Antibody mutations against a Streptomyces N-acetyltransferase

The target is a RimJ/RimL family protein N-acetyltransferase from Streptomyces.

Target sequence (its residues carry no prefix): MASGACRSLARWAFDDAGLFRLELGHRVNNPASCRVAGAAGFAVEGLQRQKLEYDGVRHDVETHARLATDPEPAEAGRPARPPAT

Starting antibody Fv (H: heavy, L: light, each numbered sequentially): VH: EVQLVQSGAEVKKPGESLKISCKASGYNFTRYRMGWVRQMPGKGLEWMGIIYTNNGGTRYSPSFQGQVTISADKSISTAYLQWSSLKASDTAMYYCARPFNYYPGLDYWGQGTLVTVSS VL: DIQMTQSPSSLSASVGDRVTITCQASQDIDDFLNWYQQKPGKAPKLLIYDADYLETGVPSRFSGSGSGTDFTLTISSLQPEDIATYYCQQDYNITLFTFGQGTKVEIK

Modelled complex:
Amino acid sequence: MASGACRSLARWAFDDAGLFRLELGHRVNNPASCRVAGAAGFAVEGLQRQKLEYDGVRHDVETHARLATDPEPAEAGRPARPPAT
Amino acid sequence: EVQLVQSGAEVKKPGESLKISCKASGYNFTRYRMGWVRQMPGKGLEWMGIIYTNNGGTRYSPSFQGQVTISADKSISTAYLQWSSLKASDTAMYYCARPFNYYPGLDYWGQGTLVTVSS
Amino acid sequence: DIQMTQSPSSLSASVGDRVTITCQASQDIDDFLNWYQQKPGKAPKLLIYDADYLETGVPSRFSGSGSGTDFTLTISSLQPEDIATYYCQQDYNITLFTFGQGTKVEIK
């Protein structure tokens, strides 16, 4: 999910749906998702040990959250790259 | 301005405990991970582990698992690296370093804490 | 874990020379590769991130290239202040970074 789309969805969730807290998790070996989460203002919070299993291999998950009271994400100081297709 | 300021150099004997600190300023401490890097004299950089400063979750490189403890006190924006029983082989420079949240390259480093362990 | 192998371990070059340092990952890490410069007695400094982006304040004589498993740091015209050890580091696994062993660059 591109960071711009993620930012727009978060704005809708807070302003229109009335949600307070949004959560996002990704495998620690999925750094592209980390880029999207960070650029969309989802701060890192923690690590969930071996939460996901694919093909018999379990993976740690990094968790991010964004609160309705969190500051709007600033434009990134570093250029974003499109995710690999 | 982002700064990571580490505690001063330490001279210790084998078997003693030690806790060194890394105080962060100029950013929201709980919104970023914090890492620790070891550099033995004349050697390269070694990743030790990471802490999620918001909720205290940690992950260690395999060679450091069970050898050190990484912790943080978010009320004072400080990360810690701790040994319960130092060995001579723990003699090294220790850096704290902050992964950037989008691209987790280590964009800010502490000045280093030299730990010397000798009998 | 992901191993990073740098080449060469050391080199000596003249001011103005083009210097090339290579880094090889033990698996495909896409472009999740950083380069650091460490001058004697100083903390390391982020030089290049995401394989080929220069960190703020880094001189344009530095460049990075590569993706997948093979990466290169290039100094187009070596300067005296570039005496340092250079390290590559993967951040493909965001909780378990690994560094290359380092490349020491000296002036003849």
């Amino acid at each position: 999910m591109a960071s711009g789309a993620c930012r727009s969805l978060a704005r809708w969730a807070f302003d229109d749906a009335g949600l307070f807290r949004l959560e996002l998790g990704h495998r620690v070996n999925n750094p592209a998702s980390c880029r999207v989460a960070g650029a969309a203002g989802f701060a890192v919070e923690g690590l969930q040990r071996q939460k996901l299993e694919y093909d018999g291999v379990r993976h740690d998950v990094e968790t991010h959250a964004r609160l309705a009271t969190d500051p709007e994400p600033a434009e990134a100081g570093r250029p974003a790259r499109p995710p690999a297709t | 301005e982002v700064q990571l300021v580490q505690s001063g150099a330490e001279v210790k004997k084998p078997g003693e405990s030690l806790k060194i600190s890394c105080k962060a300023s100029g950013y929201n401490f709980t919104r970023y991970r914090m890492g620790w890097v070891r550099q033995m004299p004349g050697k390269g950089l070694e990743w030790m582990g990471i802490i999620y400063t918001n909720n205290g979750g940690t992950r260690y490189s395999p060679s450091f698992q069970g050898q050190v403890t990484i912790s943080a006190d978010k009320s004072i924006s400080t990360a810690y690296l701790q040994w319960s029983s130092l060995k001579a082989s723990d003699t090294a420079m220790y850096y704290c370093a902050r992964p950037f949240n989008y691209y987790p390259g280590l964009d800010y480093w502490g000045q280093g804490t030299l730990v010397t362990v000798s009998s | 874990d992901i191993q990073m192998t740098q080449s060469p371990s050391s080199l000596s070059a003249s001011v103005g020379d083009r210097v090339t340092i290579t880094c090889q990952a033990s698996q495909d890490i896409d472009d999740f590769l950083n380069w650091y410069q460490q001058k004697p007695g100083k903390a390391p400094k982020l030089l290049i991130y995401d394989a080929d982006y220069l960190e703020t304040g880094v001189p344009s004589r530095f460049s990075g290239s590569g993706s997948g498993t093979d990466f290169t740091l290039t100094i187009s015209s070596l300067q005296p202040e570039d005496i340092a050890t250079y390290y590559c580091q993967q951040d493909y696994n965001i909780t378990l970074f690994t560094f290359g062993q380092g490349t020491k660059v000296e002036i003849k």

All structures and outcomes here are computational predictions, judged at the binding interface, rather than measurements.

1. What does L:F32Y do in CDR-L1? It is computed to be neutral, so the starting sequence remains the working design. The phenylalanine rests against P31, A32 and R35 on a target helix. Tyrosine still covers P31 and R35 and hydrogen-bonds to the A32 backbone, with no evident net benefit.

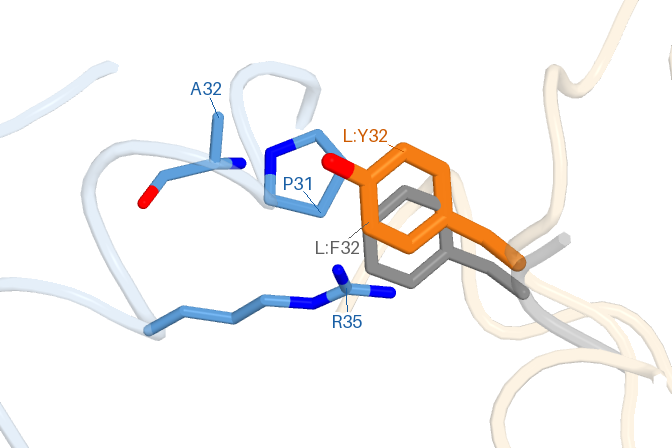
L:F32Y beside P31, A32 and R35, with the old side chain gray, the new orange and target residues blue. Throughout, dashed lines are the polar contacts of just the one model drawn; the description keeps to bonds found in a majority of the models.

2. How do H:F100L and H:Y102F in CDR-H3 fare with L:D50W in CDR-L2? The set is computed to be unfavorable and is dropped. Originally H:F100 touches R78, H:Y102 covers G38 and A39, and L:D50 forms salt bridges with R35 and R81. The variant cannot be placed reliably, so lost charge pairing is only one possible cause.

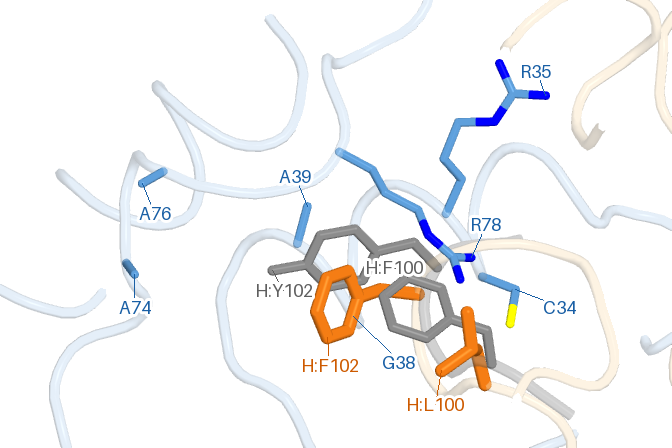
H:Y102F and H:F100L near R35, G38, A39 and R78.

3. What follows from combining H:G105L, L:F32Y, L:Y92P and L:I94V? The result is computed to be favorable and becomes the working design. Leucine reaches R78, where glycine had no steady contact, and L:Y32 keeps a ring on P31 and R35. In CDR-L3, proline only grazes N29 and P31, which tyrosine covered. Valine retains the backbone hydrogen bond to V28 and the contact with C34, trading E62 for P31. Added nonpolar contact may help, but no mutation can be credited alone.

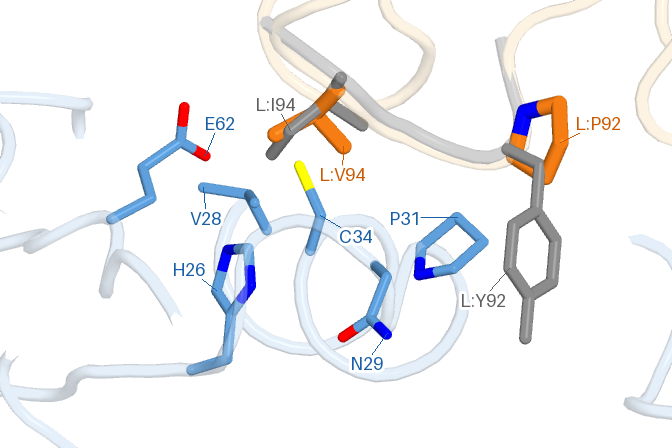
L:I94V and L:Y92P near V28, N29, P31, C34 and E62.

4. What about H:R33F, H:F100M and the framework mutation L:Y49N? This trial is computed to be strongly unfavorable. In the working design, H:R33 of CDR-H1 lies against V44 and pairs with E62, while H:F100 and L:Y49 touch R78. No dependable pose emerges, but phenylalanine cannot form the E62 salt bridge, which may contribute.

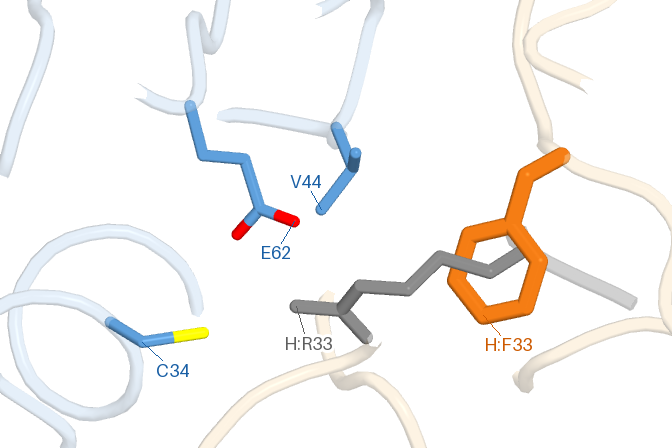
H:R33F with C34, V44 and E62.

5. How does the design respond to H:R31P, H:R33Y, H:D107T and L:Y49I? The change is computed to be highly unfavorable. It removes the charges that pair H:R31 with D70, H:R33 with E62 and H:D107 with R78, plus the L:Y49 ring beside R78. Those losses are a plausible cause, though the new arrangement is too uncertain to read.

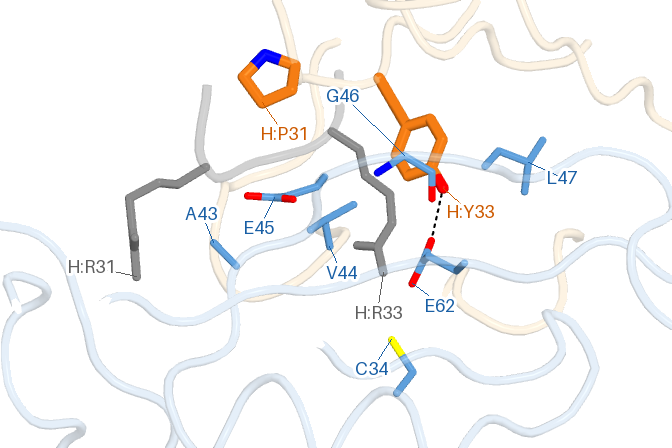
H:R33Y and H:R31P near A43, V44 and E62.

6. What happens with H:Y52V, H:Y103E and L:Y32I? Together they are computed to be very unfavorable, with no trustworthy placement. H:Y52 of CDR-H2 spans the strand from V44 to L47 and hydrogen-bonds to E62. H:Y103 touches R35 and A80 and bonds to the P79 backbone, while L:Y32 covers P31 and R35. The smaller replacements probably cannot supply the same broad surfaces.

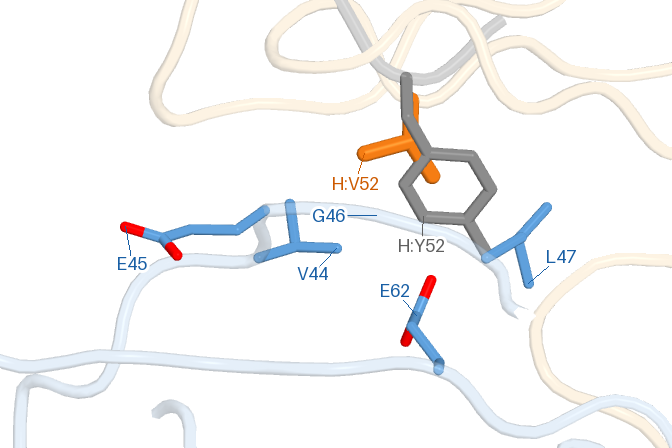
H:Y52V beside V44 through L47 and E62.

7. Where do H:F100Y, H:N101G, L:Y32A and L:P92D lead? The combination is computed to be unfavorable and is not kept. H:Y100 still meets R78, and H:G101 and L:D92 make only glancing contact, like their predecessors. Alanine loses R35 and scarcely reaches P31, so the missing ring may outweigh gains elsewhere, including a backbone hydrogen bond between H:Y102 and R35.

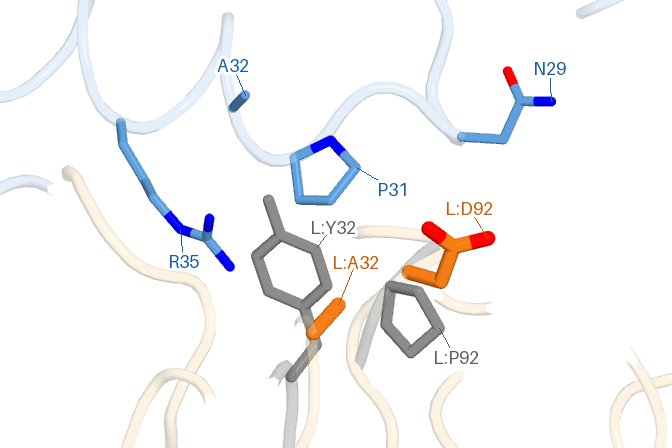
L:P92D and L:Y32A near N29, P31, A32 and R35.

8. What is the effect of L:Y32F, L:D50L, L:D91E and L:N93D? They are computed to make little difference, and the working design stands. The pose shifts: L:F32 keeps R35 but loses P31, and L:L50 gives up the R35 salt bridge and touches P79. L:E91 stays marginal, and L:D93 stays on V28. New hydrogen bonds from H:N54 to the E45 backbone and between the H:N101 and V44 backbones may offset the losses.

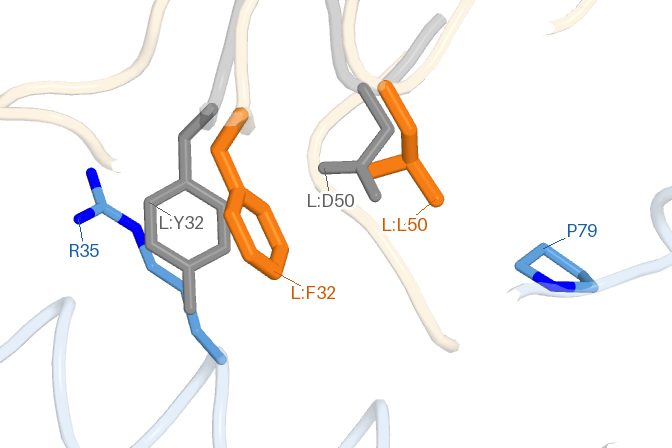
L:Y32F and L:D50L with R35 and P79, the old binder overlaid on the new pose.

9. How do H:G57V, H:F100N and H:N101Q perform? They are computed to be favorable and are carried forward. In a shifted pose, valine gives CDR-H2 contacts with L47 and R49 that glycine lacked. Glutamine, replacing a loosely engaged asparagine, settles against A43 and makes a backbone hydrogen bond with V44. H:N100 leaves R78, and H:R31 loses A43 and D70. A better fit along the strand may explain the shared gain.

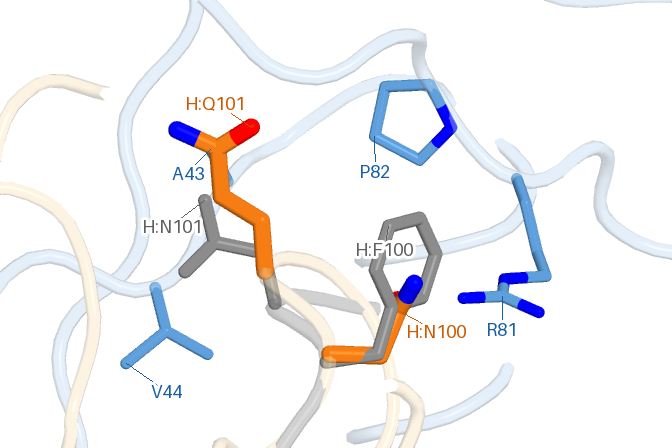
H:N101Q and H:F100N near A43, V44, R81 and P82, the old binder overlaid on the new pose.

10. What does L:Y32E do alone? It is computed to be strongly unfavorable. Tyrosine covers P31, A32 and R35, whereas glutamate touches only R35 and forms no salt bridge with it. L:D91 also loses its pairing with R35. This helical patch appears to need a ring's flat surface more than another negative charge.

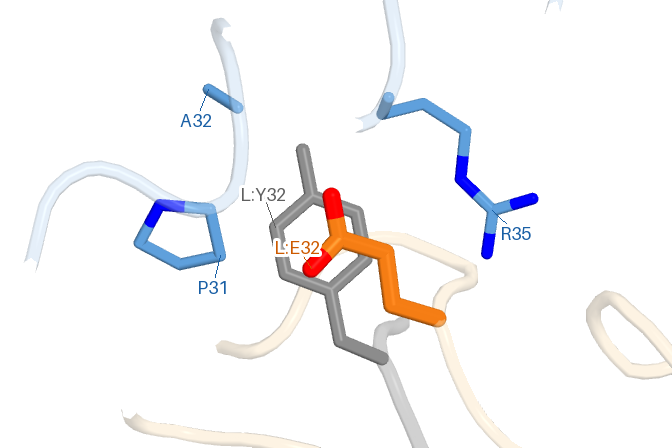
L:Y32E with P31, A32 and R35.

11. What comes of H:R33D, H:D107P and L:D31N? The outcome is computed to be sharply unfavorable. Aspartate puts a negative charge near E62, where arginine formed a salt bridge. H:P107 and L:N31 lose their predecessors' pairings with R81 and R78, respectively. Repulsion and lost attraction probably act together.

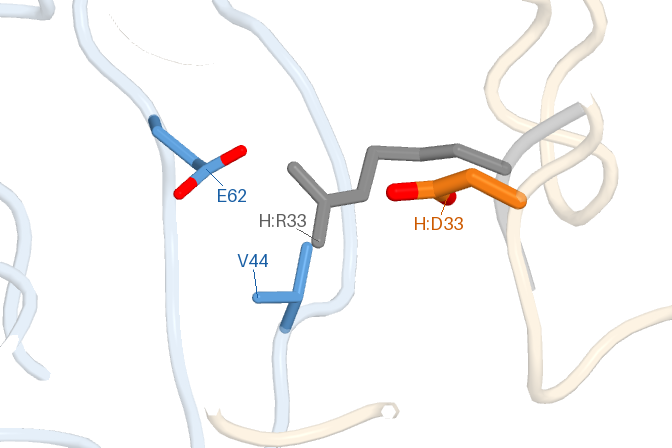
H:R33D beside V44 and E62.

12. How do H:Y52Q, H:N55Y, L:E55Q and L:N93I compare with the working design? They are computed to be far less favorable, and their pose is unresolved. Beforehand, H:Y52 contacts G46, L47 and E62, H:N55 brushes L47, L:E55 pairs with R81 and L:N93 touches V28. Removing the ring or the charge could be responsible.

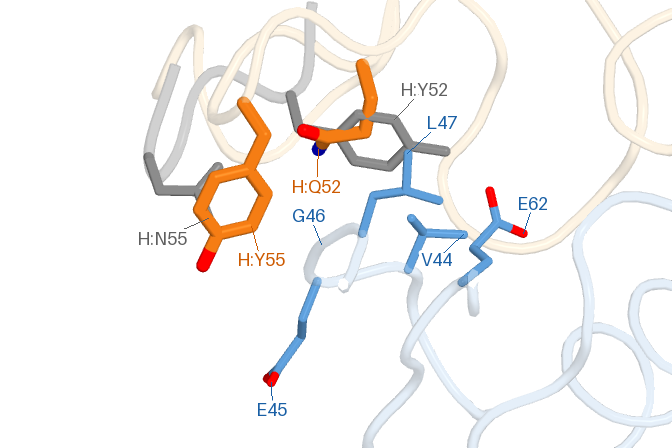
H:Y52Q and H:N55Y along V44 through L47 and E62.

13. What does H:D107E change in CDR-H3? This mutation is computed to be favorable and joins the working design. Aspartate pairs with R81, while glutamate, longer by a methylene, pairs with R78. Meanwhile H:Y52 regains V44, L:D31 pairs with R35 and L:Y32 bonds to the A32 backbone, although contacts with P79, P82 and A84 disappear. The extra reach may let the antibody sit better on the helix and strand.

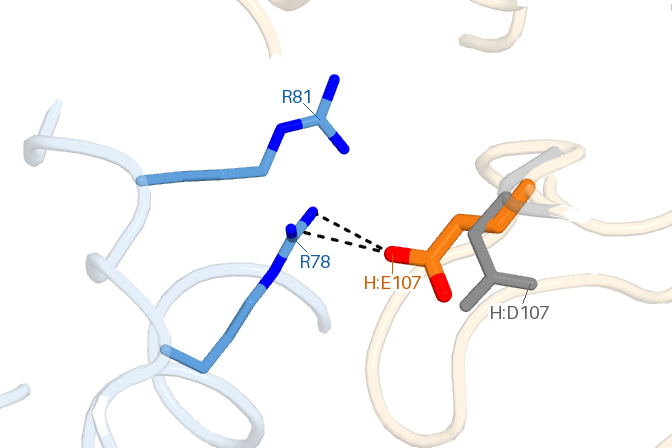
H:D107E with R78 and R81.

14. What results from H:R33K, H:Y103E and H:E107D? A large unfavorable change is computed, even though lysine keeps V44 and the E62 salt bridge, and aspartate still pairs with R78. H:E103 gains a salt bridge with R35 but loses tyrosine's contact with G38 and hydrogen bond to the A39 backbone. That exchange may be costly, though the set also reverses the previous trial's mutation.

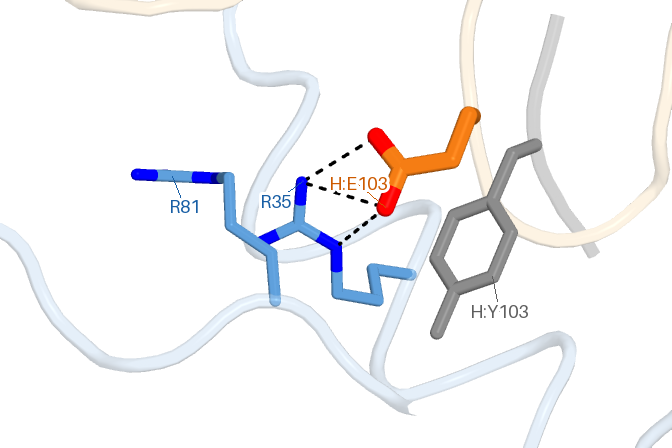
H:Y103E with R35 and R81, the old binder overlaid on the new pose.

15. How do H:R33F, H:Q101F, L:D31Y and L:P92Y fare? This aromatic set is computed to be very unfavorable and yields no credible pose. Rings replace the charges paired with E62 and R35, the glutamine against A43 and the proline near P31. Lost salt bridges or crowding might explain the result.

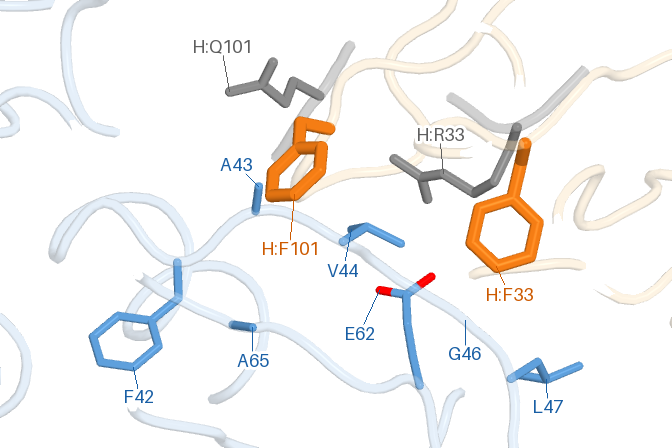
H:Q101F and H:R33F near A43, V44 and E62, the variant overlaid on the earlier design's pose.

16. What happens with L:V94T? The swap is computed to be strongly unfavorable. Valine nestles among H26, V28, C34 and E62 and makes a backbone hydrogen bond with V28. Threonine has a similar shape, yet loses that bond and only skims V28 and E62. Its hydroxyl probably suits this partly nonpolar site poorly, and the salt bridges of H:E107 and L:D31 vanish too.

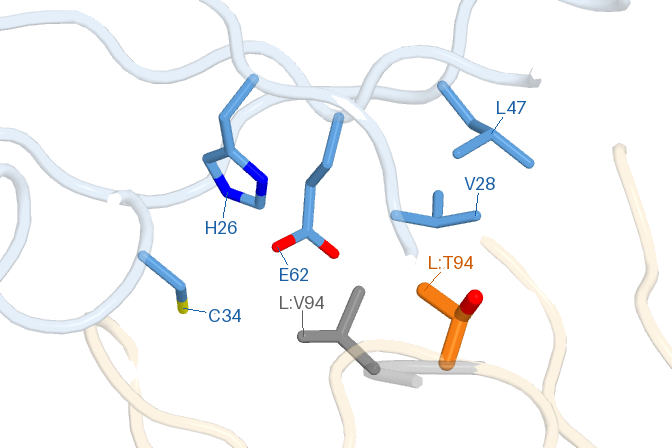
L:V94T among H26, V28, C34, L47 and E62.

17. What do H:P104G, L:Y32V and L:Y53I do together? They are computed to be heavily unfavorable. Proline and L:Y53 only brush C34 and P82, respectively, and their replacements have no steady contact. L:V32 keeps R35 but loses P31 and the hydrogen bond to A32, while H:E107 and L:E55 part from R78. The missing L:Y32 ring is a likely contributor, and glycine may also loosen CDR-H3.

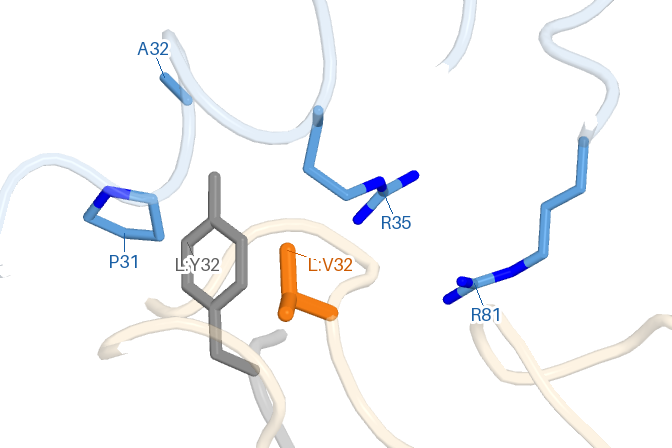
L:Y32V with P31, A32, R35 and R81.

The best design comes from trial 13 and carries H:G57V, H:F100N, H:N101Q, H:G105L, H:D107E, L:F32Y, L:Y92P and L:I94V. It is computed to be far more favorable than the start, with moderate confidence in its interface.

Final sequence: VH: EVQLVQSGAEVKKPGESLKISCKASGYNFTRYRMGWVRQMPGKGLEWMGIIYTNNGVTRYSPSFQGQVTISADKSISTAYLQWSSLKASDTAMYYCARPNQYYPLLEYWGQGTLVTVSS VL: DIQMTQSPSSLSASVGDRVTITCQASQDIDDYLNWYQQKPGKAPKLLIYDADYLETGVPSRFSGSGSGTDFTLTISSLQPEDIATYYCQQDPNVTLFTFGQGTKVEIK

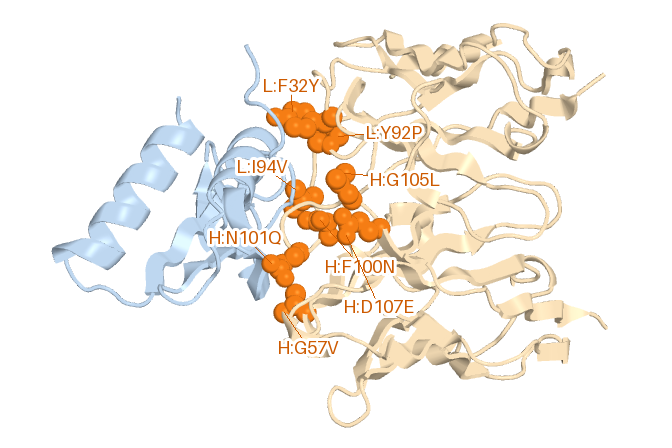
The final complex, with the target pale blue, the binder pale orange and side chains that differ from the start as orange spheres.

On the target's helix, the predictions favor aromatic cover: tyrosine or phenylalanine at L:32 over P31 and R35, with H:Y102 and H:Y103 around G38. Beside V28 and C34, they favor a branched nonpolar side chain such as L:V94. Along the strand, the best design places H:Y52 across V44 to L47, H:V57 on L47 and H:Q101 against A43, with a backbone hydrogen bond to V44.

They also favor complementary charges: H:R33 facing E62, H:R59 facing D60, L:D31 and L:D50 facing R35, and L:E55 and H:E107 facing R78, with glutamate preferred to aspartate at H:107. The clearest things to avoid are glutamate at L:32 and threonine at L:94, each unfavorable alone. Replacing H:R33, H:Y52 or H:Y103 also looks risky, although that evidence comes only from combined mutations.